# Redesigning a minibinder against the bacterial ribosomal protein bS18

The target is the small ribosomal subunit protein bS18 from Bacteria.

Target sequence: MCKLCLRKAKSVDYKDVDLLRKFVTDRGKILPRRITGTCARHQRMLSRAIKRARMVAFLPFVSK

Starting binder: MNIFEQVRLDMRKVFKAGYEEGVLTSNKLENDYFKKVSIAEKALTKKDKKKQFDKLLSDEFLDFVDGLSVDAQKLAVKAHTALFRSIEAQ

Predicted structure:
Amino acid sequence: MCKLCLRKAKSVDYKDVDLLRKFVTDRGKILPRRITGTCARHQRMLSRAIKRARMVAFLPFVSK
Amino acid sequence: MNIFEQVRLDMRKVFKAGYEEGVLTSNKLENDYFKKVSIAEKALTKKDKKKQFDKLLSDEFLDFVDGLSVDAQKLAVKAHTALFRSIEAQ
Repeated sequence: MCKLCLRKAKSVDYKDVDLLRKFVTDRGKILPRRITGTCARHQRMLSRAIKRARMVAFLPFVSK
Repeated sequence: MNIFEQVRLDMRKVFKAGYEEGVLTSNKLENDYFKKVSIAEKALTKKDKKKQFDKLLSDEFLDFVDGLSVDAQKLAVKAHTALFRSIEAQ
């Protein structure tokens, strides 16, 4: 069950770092849908928000 | 020099790196990016500038930055962090 669907989230704010951290690893890699249970629609929103958060230094870029 | 001119200077270097590293094959992304910078500069309210700032961070642009060297990524982050903070301070 998608947790964002349960919360009826209509959008994902890239400034909500606490939310975004639930969907990335410690190194900033986006967690796959099979791990988080996120639906395709919300996964696209999360991916966009996380990438935007990287550009303003809220989350790190992925390192090896 | 105003913040938008500093962003232009930094981002010209970032796009130059993109061509040199083989990440970019045409100038369309760069031309679209700088058009969006001009729109953001001309926006009259803080709310509109925030909206235009978000439009700079298109999926295509984010994919481009992800493909760059670390030094070029840091410069892009520096430019956008500075612009973001400048708009927030208005």

Every structure and every effect on binding described here was computed, not measured in a laboratory.

## 1. Ala76→Tyr

The first parent was the starting binder. Ala76 sits on the binder's helix 5, where its small side chain only grazed the target's Met55. The edit put a large aromatic ring there.

Predicted affinity fell sharply, and the parent stayed. The model gave no trustworthy placement for Tyr76, so its contacts can't be read. A plausible reason is size: a spot that suits alanine may have no room for a tyrosine.

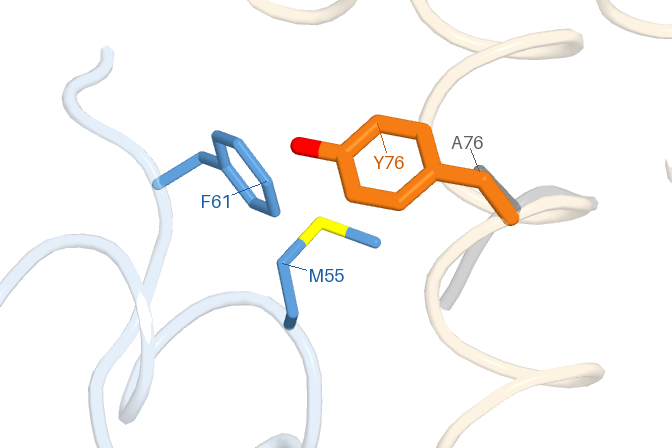
Ala76→Tyr, laid onto the earlier design's pose, with the target's Met55 and Phe61. The close-ups each come from a single predicted structure, whose polar contacts are dashed; the text counts only contacts that most of the models share.

## 2. Val65→Ala / Phe84→Ile

Val65, on helix 4, rested against the target's Met55 and Phe61. Phe84, on helix 5, covered the target's Lys15, Val56 and Phe58. Both edits made the side chain smaller.

The pair ranked lower than the parent and was dropped. Ala65 kept only a weak touch on Met55, and Ile84 had no lasting contact with the target. Lost greasy surface probably explains the result, though the pair can't show which edit cost more.

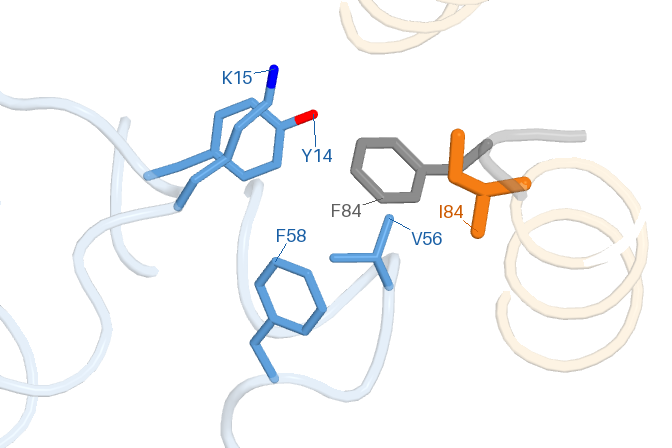
Phe84→Ile, with the target's Tyr14, Lys15, Val56 and Phe58.

## 3. Leu57→Val

Leu57 lies in the loop before helix 4, and its side chain lay against the target's Arg52 and Met55. Valine is also greasy, but shorter.

The edit was predicted to weaken binding, so leucine stayed. Val57 still touched Arg52, and its backbone now formed a hydrogen bond to that residue, but the contact with Met55 was gone. The shorter side chain probably couldn't reach the methionine, and the new hydrogen bond did not make up for it.

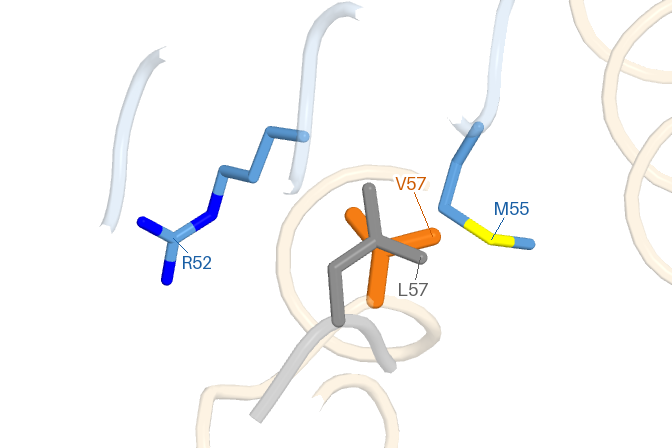
Leu57→Val in the binder's loop, with the target's Arg52 and Met55.

## 4. Leu62→Glu

On helix 4, Leu62 nestled among the target's Lys51, Arg52 and Met55. Glutamate brought a negative charge close to two positive residues, which looks attractive on paper.

The variant scored far below the parent and was not kept. Glu62 stayed against Lys51 and Arg52 but formed no salt bridge with either, and it lost Met55. The binder's own Phe61 picked up a contact with that methionine. A charged group was probably a poor replacement for leucine's greasy surface here.

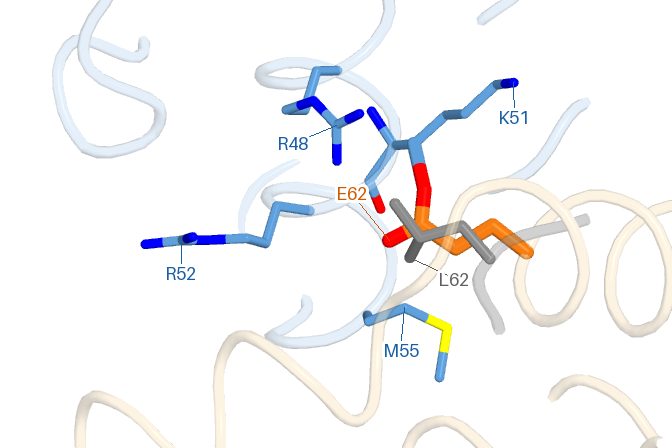
Leu62→Glu, with the target's Arg48, Lys51, Arg52 and Met55.

## 5. Phe53→Leu

Phe53, on helix 3, pressed its ring against the target's Val56. Leucine kept the greasy character but gave up the ring.

This edit was expected to hurt, and phenylalanine was retained. Leu53 made no lasting contact with the target, while the binder's Asp63 gained a salt bridge with the target's Arg48. The likeliest reason is lost reach and surface: leucine is smaller than phenylalanine, and being greasy was not enough by itself.

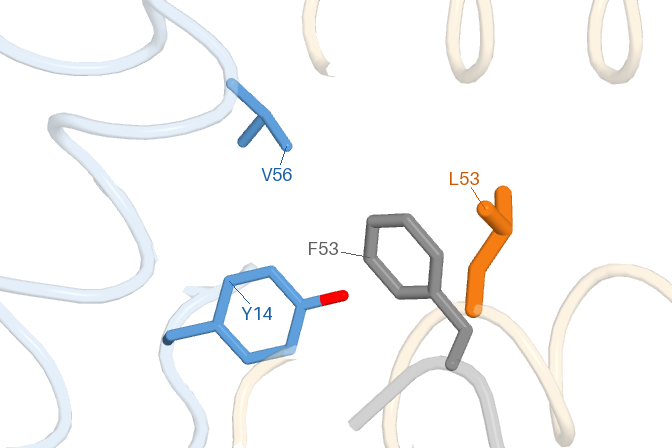
Phe53→Leu, with the target's Tyr14 and Val56.

## 6. Phe84→Asn

Position 84 came up again, this time alone. The parent's Phe84 still covered the target's Lys15, Val56 and Phe58, and asparagine is both smaller and polar.

The variant ranked below the parent, which went forward unchanged. Asn84 held on to Val56 but lost Lys15 and Phe58. A small polar group probably makes a weak partner for a greasy patch that a broad aromatic ring had covered.

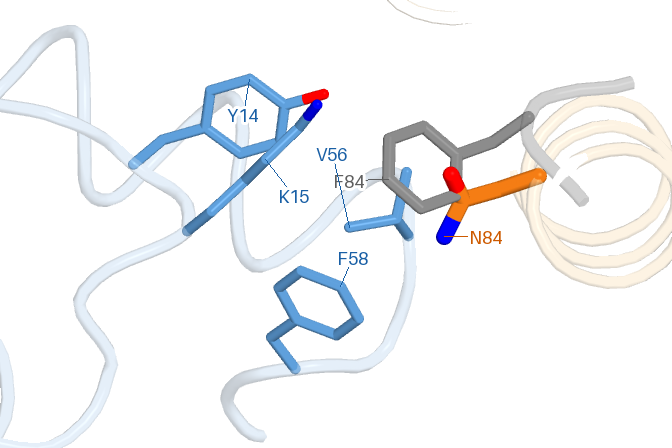
Phe84→Asn, with the target's Tyr14, Lys15, Val56 and Phe58.

## 7. Val70→Asp

Val70, near the start of helix 5, had no lasting contact with the target. The edit exchanged a greasy side chain for a negatively charged one.

Predicted affinity rose, and Asp70 was carried forward in the new parent. The modelled contact was slight, just a light touch on the target's Lys64. Opposite charges attract, which may account for the gain, but so faint a contact doesn't fully explain it.

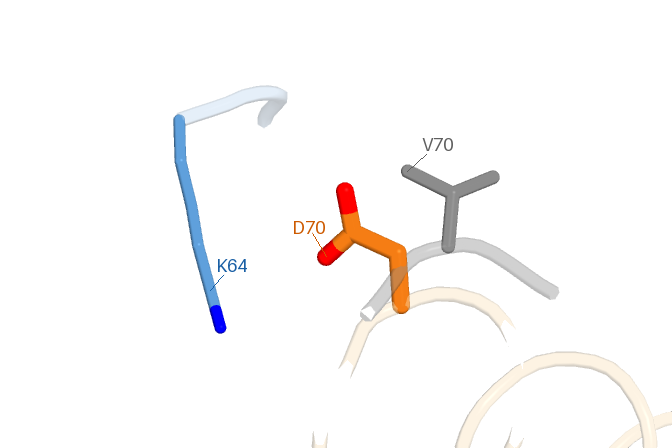
Val70→Asp, with the target's Lys64.

## 8. Ser26→Asp / Val77→Phe

Ser26, in a loop, was away from the target. Val77, on helix 5, sat against the target's Met55 and Phe61. The edits added a charge at the first position and a large ring at the second.

Together they were predicted to strengthen binding, and both joined the parent. Asp26 still touched nothing on the target. Phe77 kept Met55 and Phe61 and added Arg54, while the binder's Thr81 gained a backbone-to-backbone hydrogen bond with Met55. The larger greasy surface at 77 is a reasonable explanation, but the two edits were never separated.

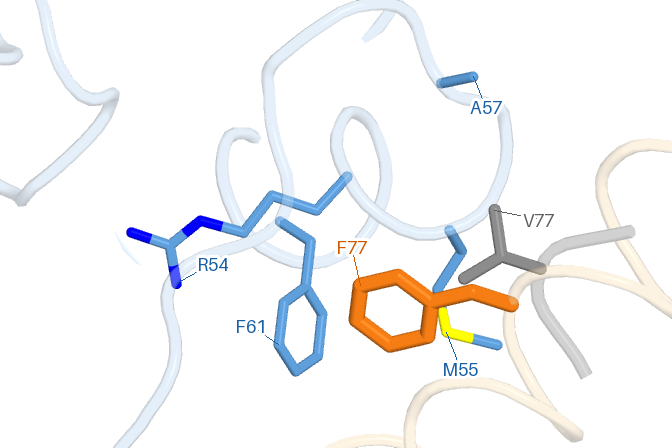
Val77→Phe, with the target's Arg54, Met55, Ala57 and Phe61.

## 9. Asp70→Ser / Ala76→Tyr

By now the parent's Asp70 was better engaged: it lay against the target's Phe61 and Ser63, and its side chain hydrogen-bonded to the backbone of Lys64. Ala76 still just brushed Met55. Serine removed the charge at 70, and tyrosine returned at 76.

The double variant ranked much lower, and neither edit was kept. Neither new side chain had a dependable modelled position. Tyr76 had also done badly alone, in trial 1, so its bulk is a likely contributor; what Ser70 did remains unknown.

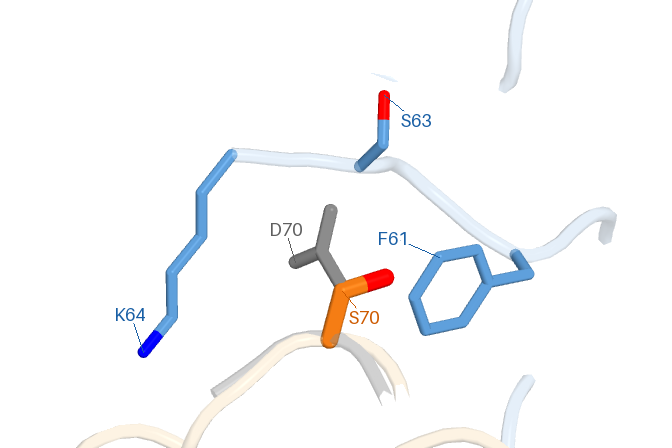
Asp70→Ser, laid onto the earlier design's pose, with the target's Phe61, Ser63 and Lys64.

## 10. Phe53→Trp / Leu62→Tyr

Phe53 touched the target's Val56, and Leu62 now lay along Arg48, Lys51 and Arg52. Both replacements were larger and aromatic.

The pair was predicted to weaken binding severely, so the parent was unchanged. The model could not settle on a placement for either residue. Too much bulk in a close-fitting interface is a fair guess, but nothing here divides the blame between the two.

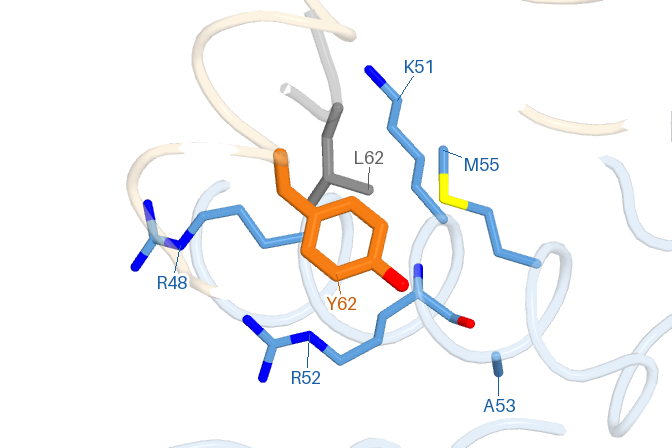
Leu62→Tyr, with the target's Arg48, Lys51, Arg52, Ala53 and Met55.

## 11. Leu62→Asp

Leu62 was edited again, on its own. In the parent it still ran along the target's Arg48, Lys51 and Arg52, and aspartate offered those residues a short, negatively charged partner.

Predicted affinity dropped heavily, and leucine stayed. Asp62 did form a salt bridge with Arg52, but it no longer touched Arg48 or Lys51, and the binder's Asp66 also lost its contact with Lys51. As with glutamate in trial 4, charge seems a poor trade for leucine's greasy bulk.

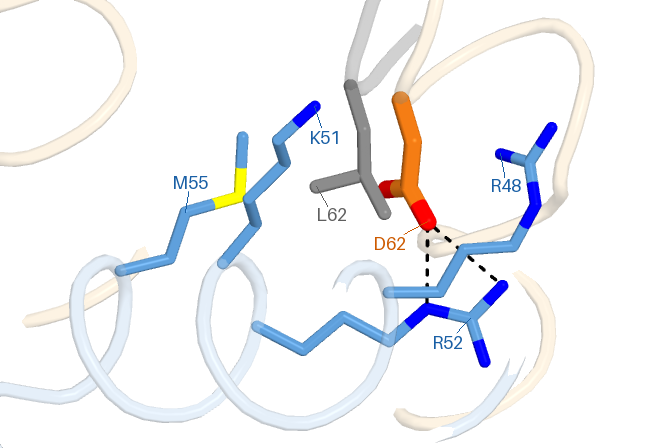
Leu62→Asp, with the target's Arg48, Lys51, Arg52 and Met55.

## 12. Asp59→Trp

Asp59, on helix 4, formed salt bridges with the target's Arg48 and Arg52. Tryptophan replaced this small acid with a large, uncharged ring system.

The variant scored far below the parent and was set aside. Trp59 still lay against Arg48, but both salt bridges were gone, and the binder's Asp63 lost its own with Arg48. Removing a negative charge that faced two arginines is the probable cause.

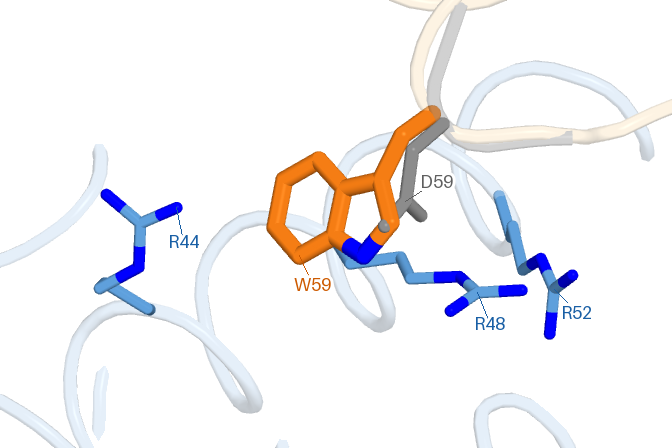
Asp59→Trp, with the target's Arg44, Arg48 and Arg52.

## 13. Phe77→Ile

The parent's Phe77, brought in by trial 8, touched the target's Arg54, Met55 and Phe61. Isoleucine is smaller than phenylalanine but larger than the original valine.

The edit ranked higher, and Ile77 replaced Phe77 in the parent. It gave up Arg54 but kept Met55 and Phe61, and the binder's Asp70 gained a hydrogen bond to the target's Ser63. Perhaps a mid-sized greasy side chain fits better here, though the contacts at 77 alone would not have predicted a gain.

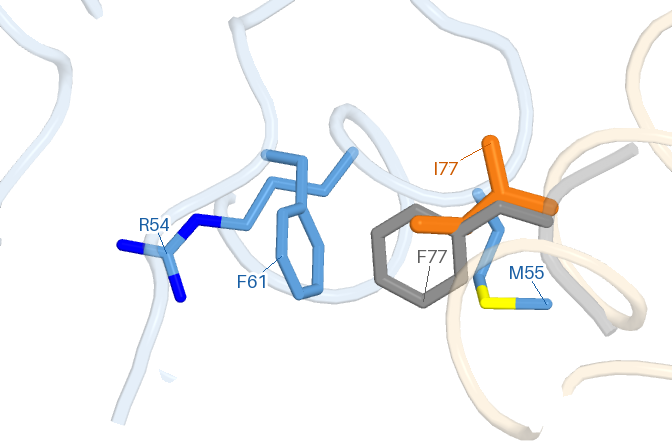
Phe77→Ile, with the target's Arg54, Met55 and Phe61.

## 14. Asp54→Val

Asp54, on helix 3, lay against the target's Tyr14, hydrogen-bonded to it, and formed a salt bridge with Lys15. Valine could offer only greasy contact.

The edit was expected to hurt, and aspartate stayed. Val54 still touched Tyr14, but the hydrogen bond and the salt bridge both disappeared. Valine has neither the charge nor the polar atoms to replace them, which fits the result.

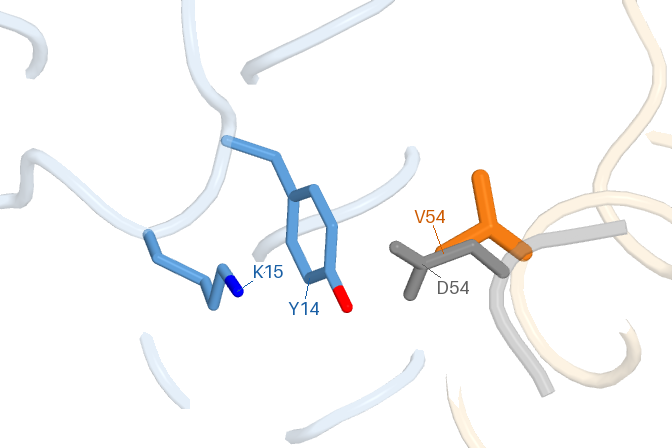
Asp54→Val, with the target's Tyr14 and Lys15.

## 15. Leu57→Pro

In the current parent, the side chain of Leu57 rested on the target's Arg52 and Met55, and its backbone hydrogen-bonded to Arg52. Proline is compact and restricts the backbone.

Predicted affinity fell by a wide margin, and the parent was kept. Pro57 had only a faint contact with Val56, and all of leucine's contacts were lost. Farther away, the binder's Asp70 lost its hydrogen bond to Ser63, and Thr81 lost Ala57. Proline's rigidity, along with its smaller greasy surface, probably disturbed this loop.

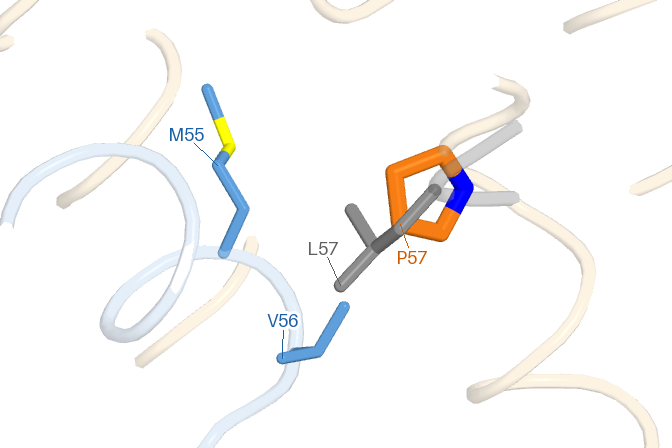
Leu57→Pro, with the old binder laid onto the new pose, and the target's Met55 and Val56.

## 16. Phe61→Trp / Ser69→Ile

The binder's Phe61, on helix 4, lightly touched the target's Met55. Ser69, in the loop before helix 5, made similarly slight contact with Lys64. Both edits added bulk.

The pair ranked far lower and was rejected. Trp61 gained a firmer contact with Met55, but Ile69 had none that lasted, and the binder's Asp70 and Lys74 both lost the target's Phe61. The added bulk may have shifted neighboring residues; which edit was responsible is unclear.

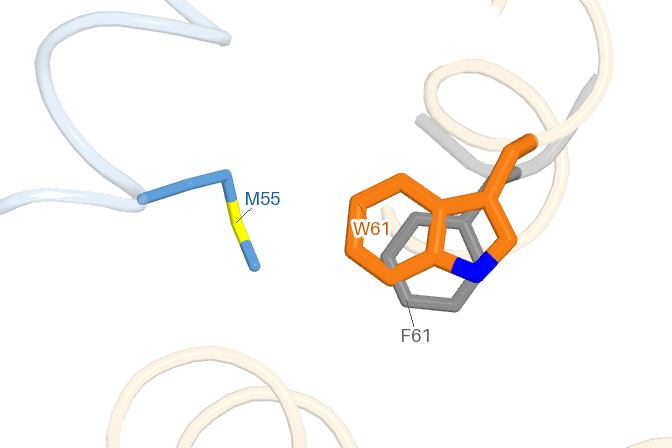
The binder's Phe61→Trp, with the target's Met55.

## 17. Lys74→Met

Lys74, on helix 5, lay along the target's Phe61. Methionine has a similarly long, flexible side chain, but no charge.

The variant scored about level with the parent, so lysine was left in place. Met74 kept the contact with Phe61. The length of the side chain may matter more here than its charge.

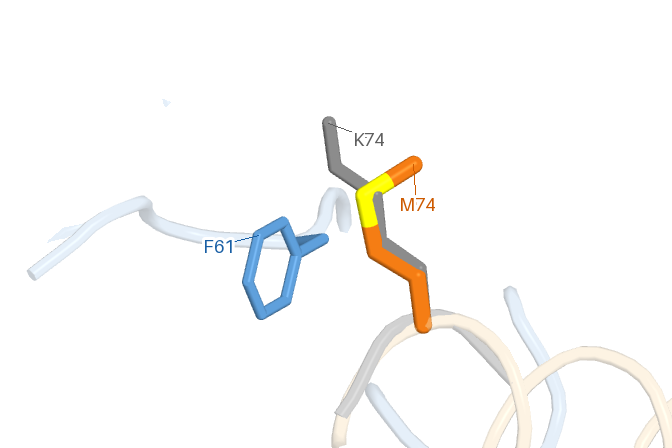
Lys74→Met, with the target's Phe61.

## 18. Asp70→Val / Ile77→Val

Asp70 touched the target's Phe61 and Ser63, and its side chain hydrogen-bonded to Ser63 and to the backbone of Lys64. Ile77 rested on Met55 and Phe61. Both edits restored the starting binder's residues.

Together they were predicted to weaken binding greatly, and the parent stood. Val70 had no lasting contact, whereas Val77 kept both of its partners. Thr81 also lost its backbone hydrogen bond with Met55. The loss of Asp70's polar contacts is a likely factor, but the edits were not tested apart in this parent.

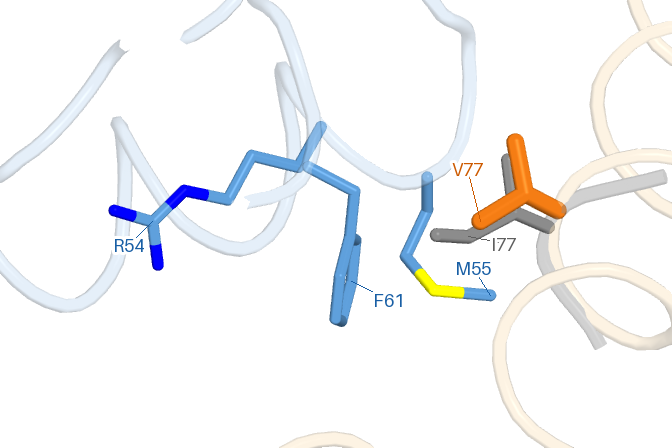
Ile77→Val, with the target's Arg54, Met55 and Phe61.

## 19. Leu57→Asp

Leu57 still touched the target's Arg52 and Met55, with its backbone hydrogen-bonded to Arg52. Aspartate placed a negative charge beside that arginine.

The edit ranked lower, and leucine remained. Asp57 kept the same contacts and the backbone hydrogen bond, but formed no salt bridge with Arg52. Elsewhere, Asp54 lost its salt bridge with Lys15, and Thr81 lost Ala57. A charged side chain is probably less suited than leucine to lying against Met55, though the contacts explain this only in part.

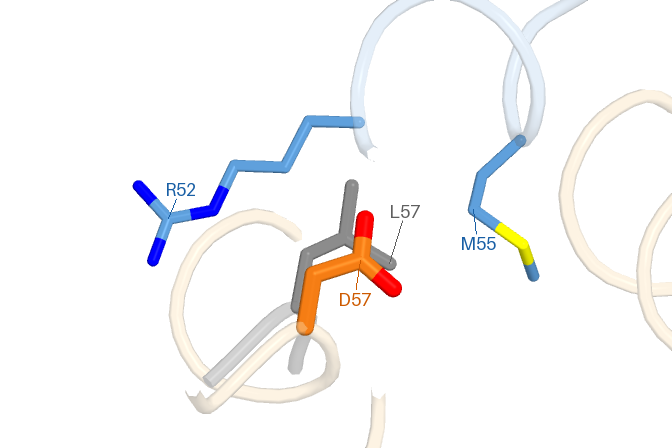
Leu57→Asp, with the target's Arg52 and Met55.

## The final design

The best design overall was the parent set in trial 13. It differs from the starting binder by Ser26→Asp, Val70→Asp and Val77→Ile, and it ranked far above it.

Final binder: MNIFEQVRLDMRKVFKAGYEEGVLTDNKLENDYFKKVSIAEKALTKKDKKKQFDKLLSDEFLDFVDGLSDDAQKLAIKAHTALFRSIEAQ

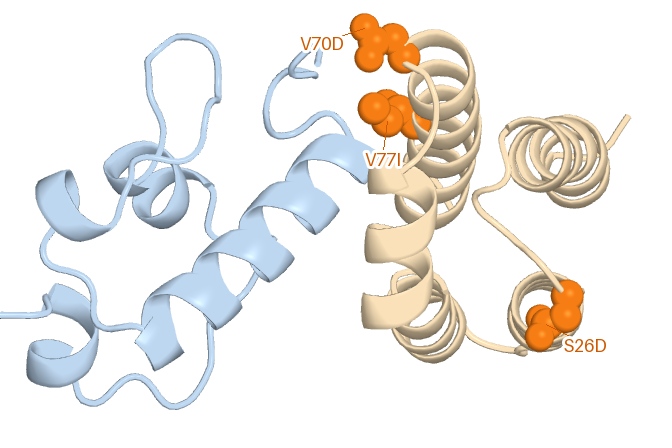
The whole final complex, with the target in pale blue, the binder in pale orange, and the side chains that differ from the start as orange spheres.

## What this target wants from a binder

The predictions favor a greasy core edged with acids. The core meets the target's Met55, Val56, Phe58 and Phe61. Leucine was the best residue tried at 57 and 62, and phenylalanine at 53 and 84. At 77, isoleucine ranked above phenylalanine; valine did worse only alongside a change at 70, so its own cost is uncertain.

Around that core, the target is rich in lysine and arginine. Asp59 faces Arg48 and Arg52, and Asp54 serves Tyr14 and Lys15; replacing either was predicted to weaken binding. Asp70 helped when introduced alone, and later reached Ser63 and Lys64. Asp63 and Asp66 also form modelled salt bridges, but were never edited.

Acids are not favored everywhere near a positive charge: at 62 and 57 they ranked below leucine, even where a salt bridge formed. The predictions also advise against tyrosine at 76 and proline at 57. Large aromatics at 53, 61 and 62 appeared only in failed pairs, so the caution there is weaker. Position 74 tolerated methionine as well as lysine, and the value of Asp26, which touches nothing on the target, remains unresolved.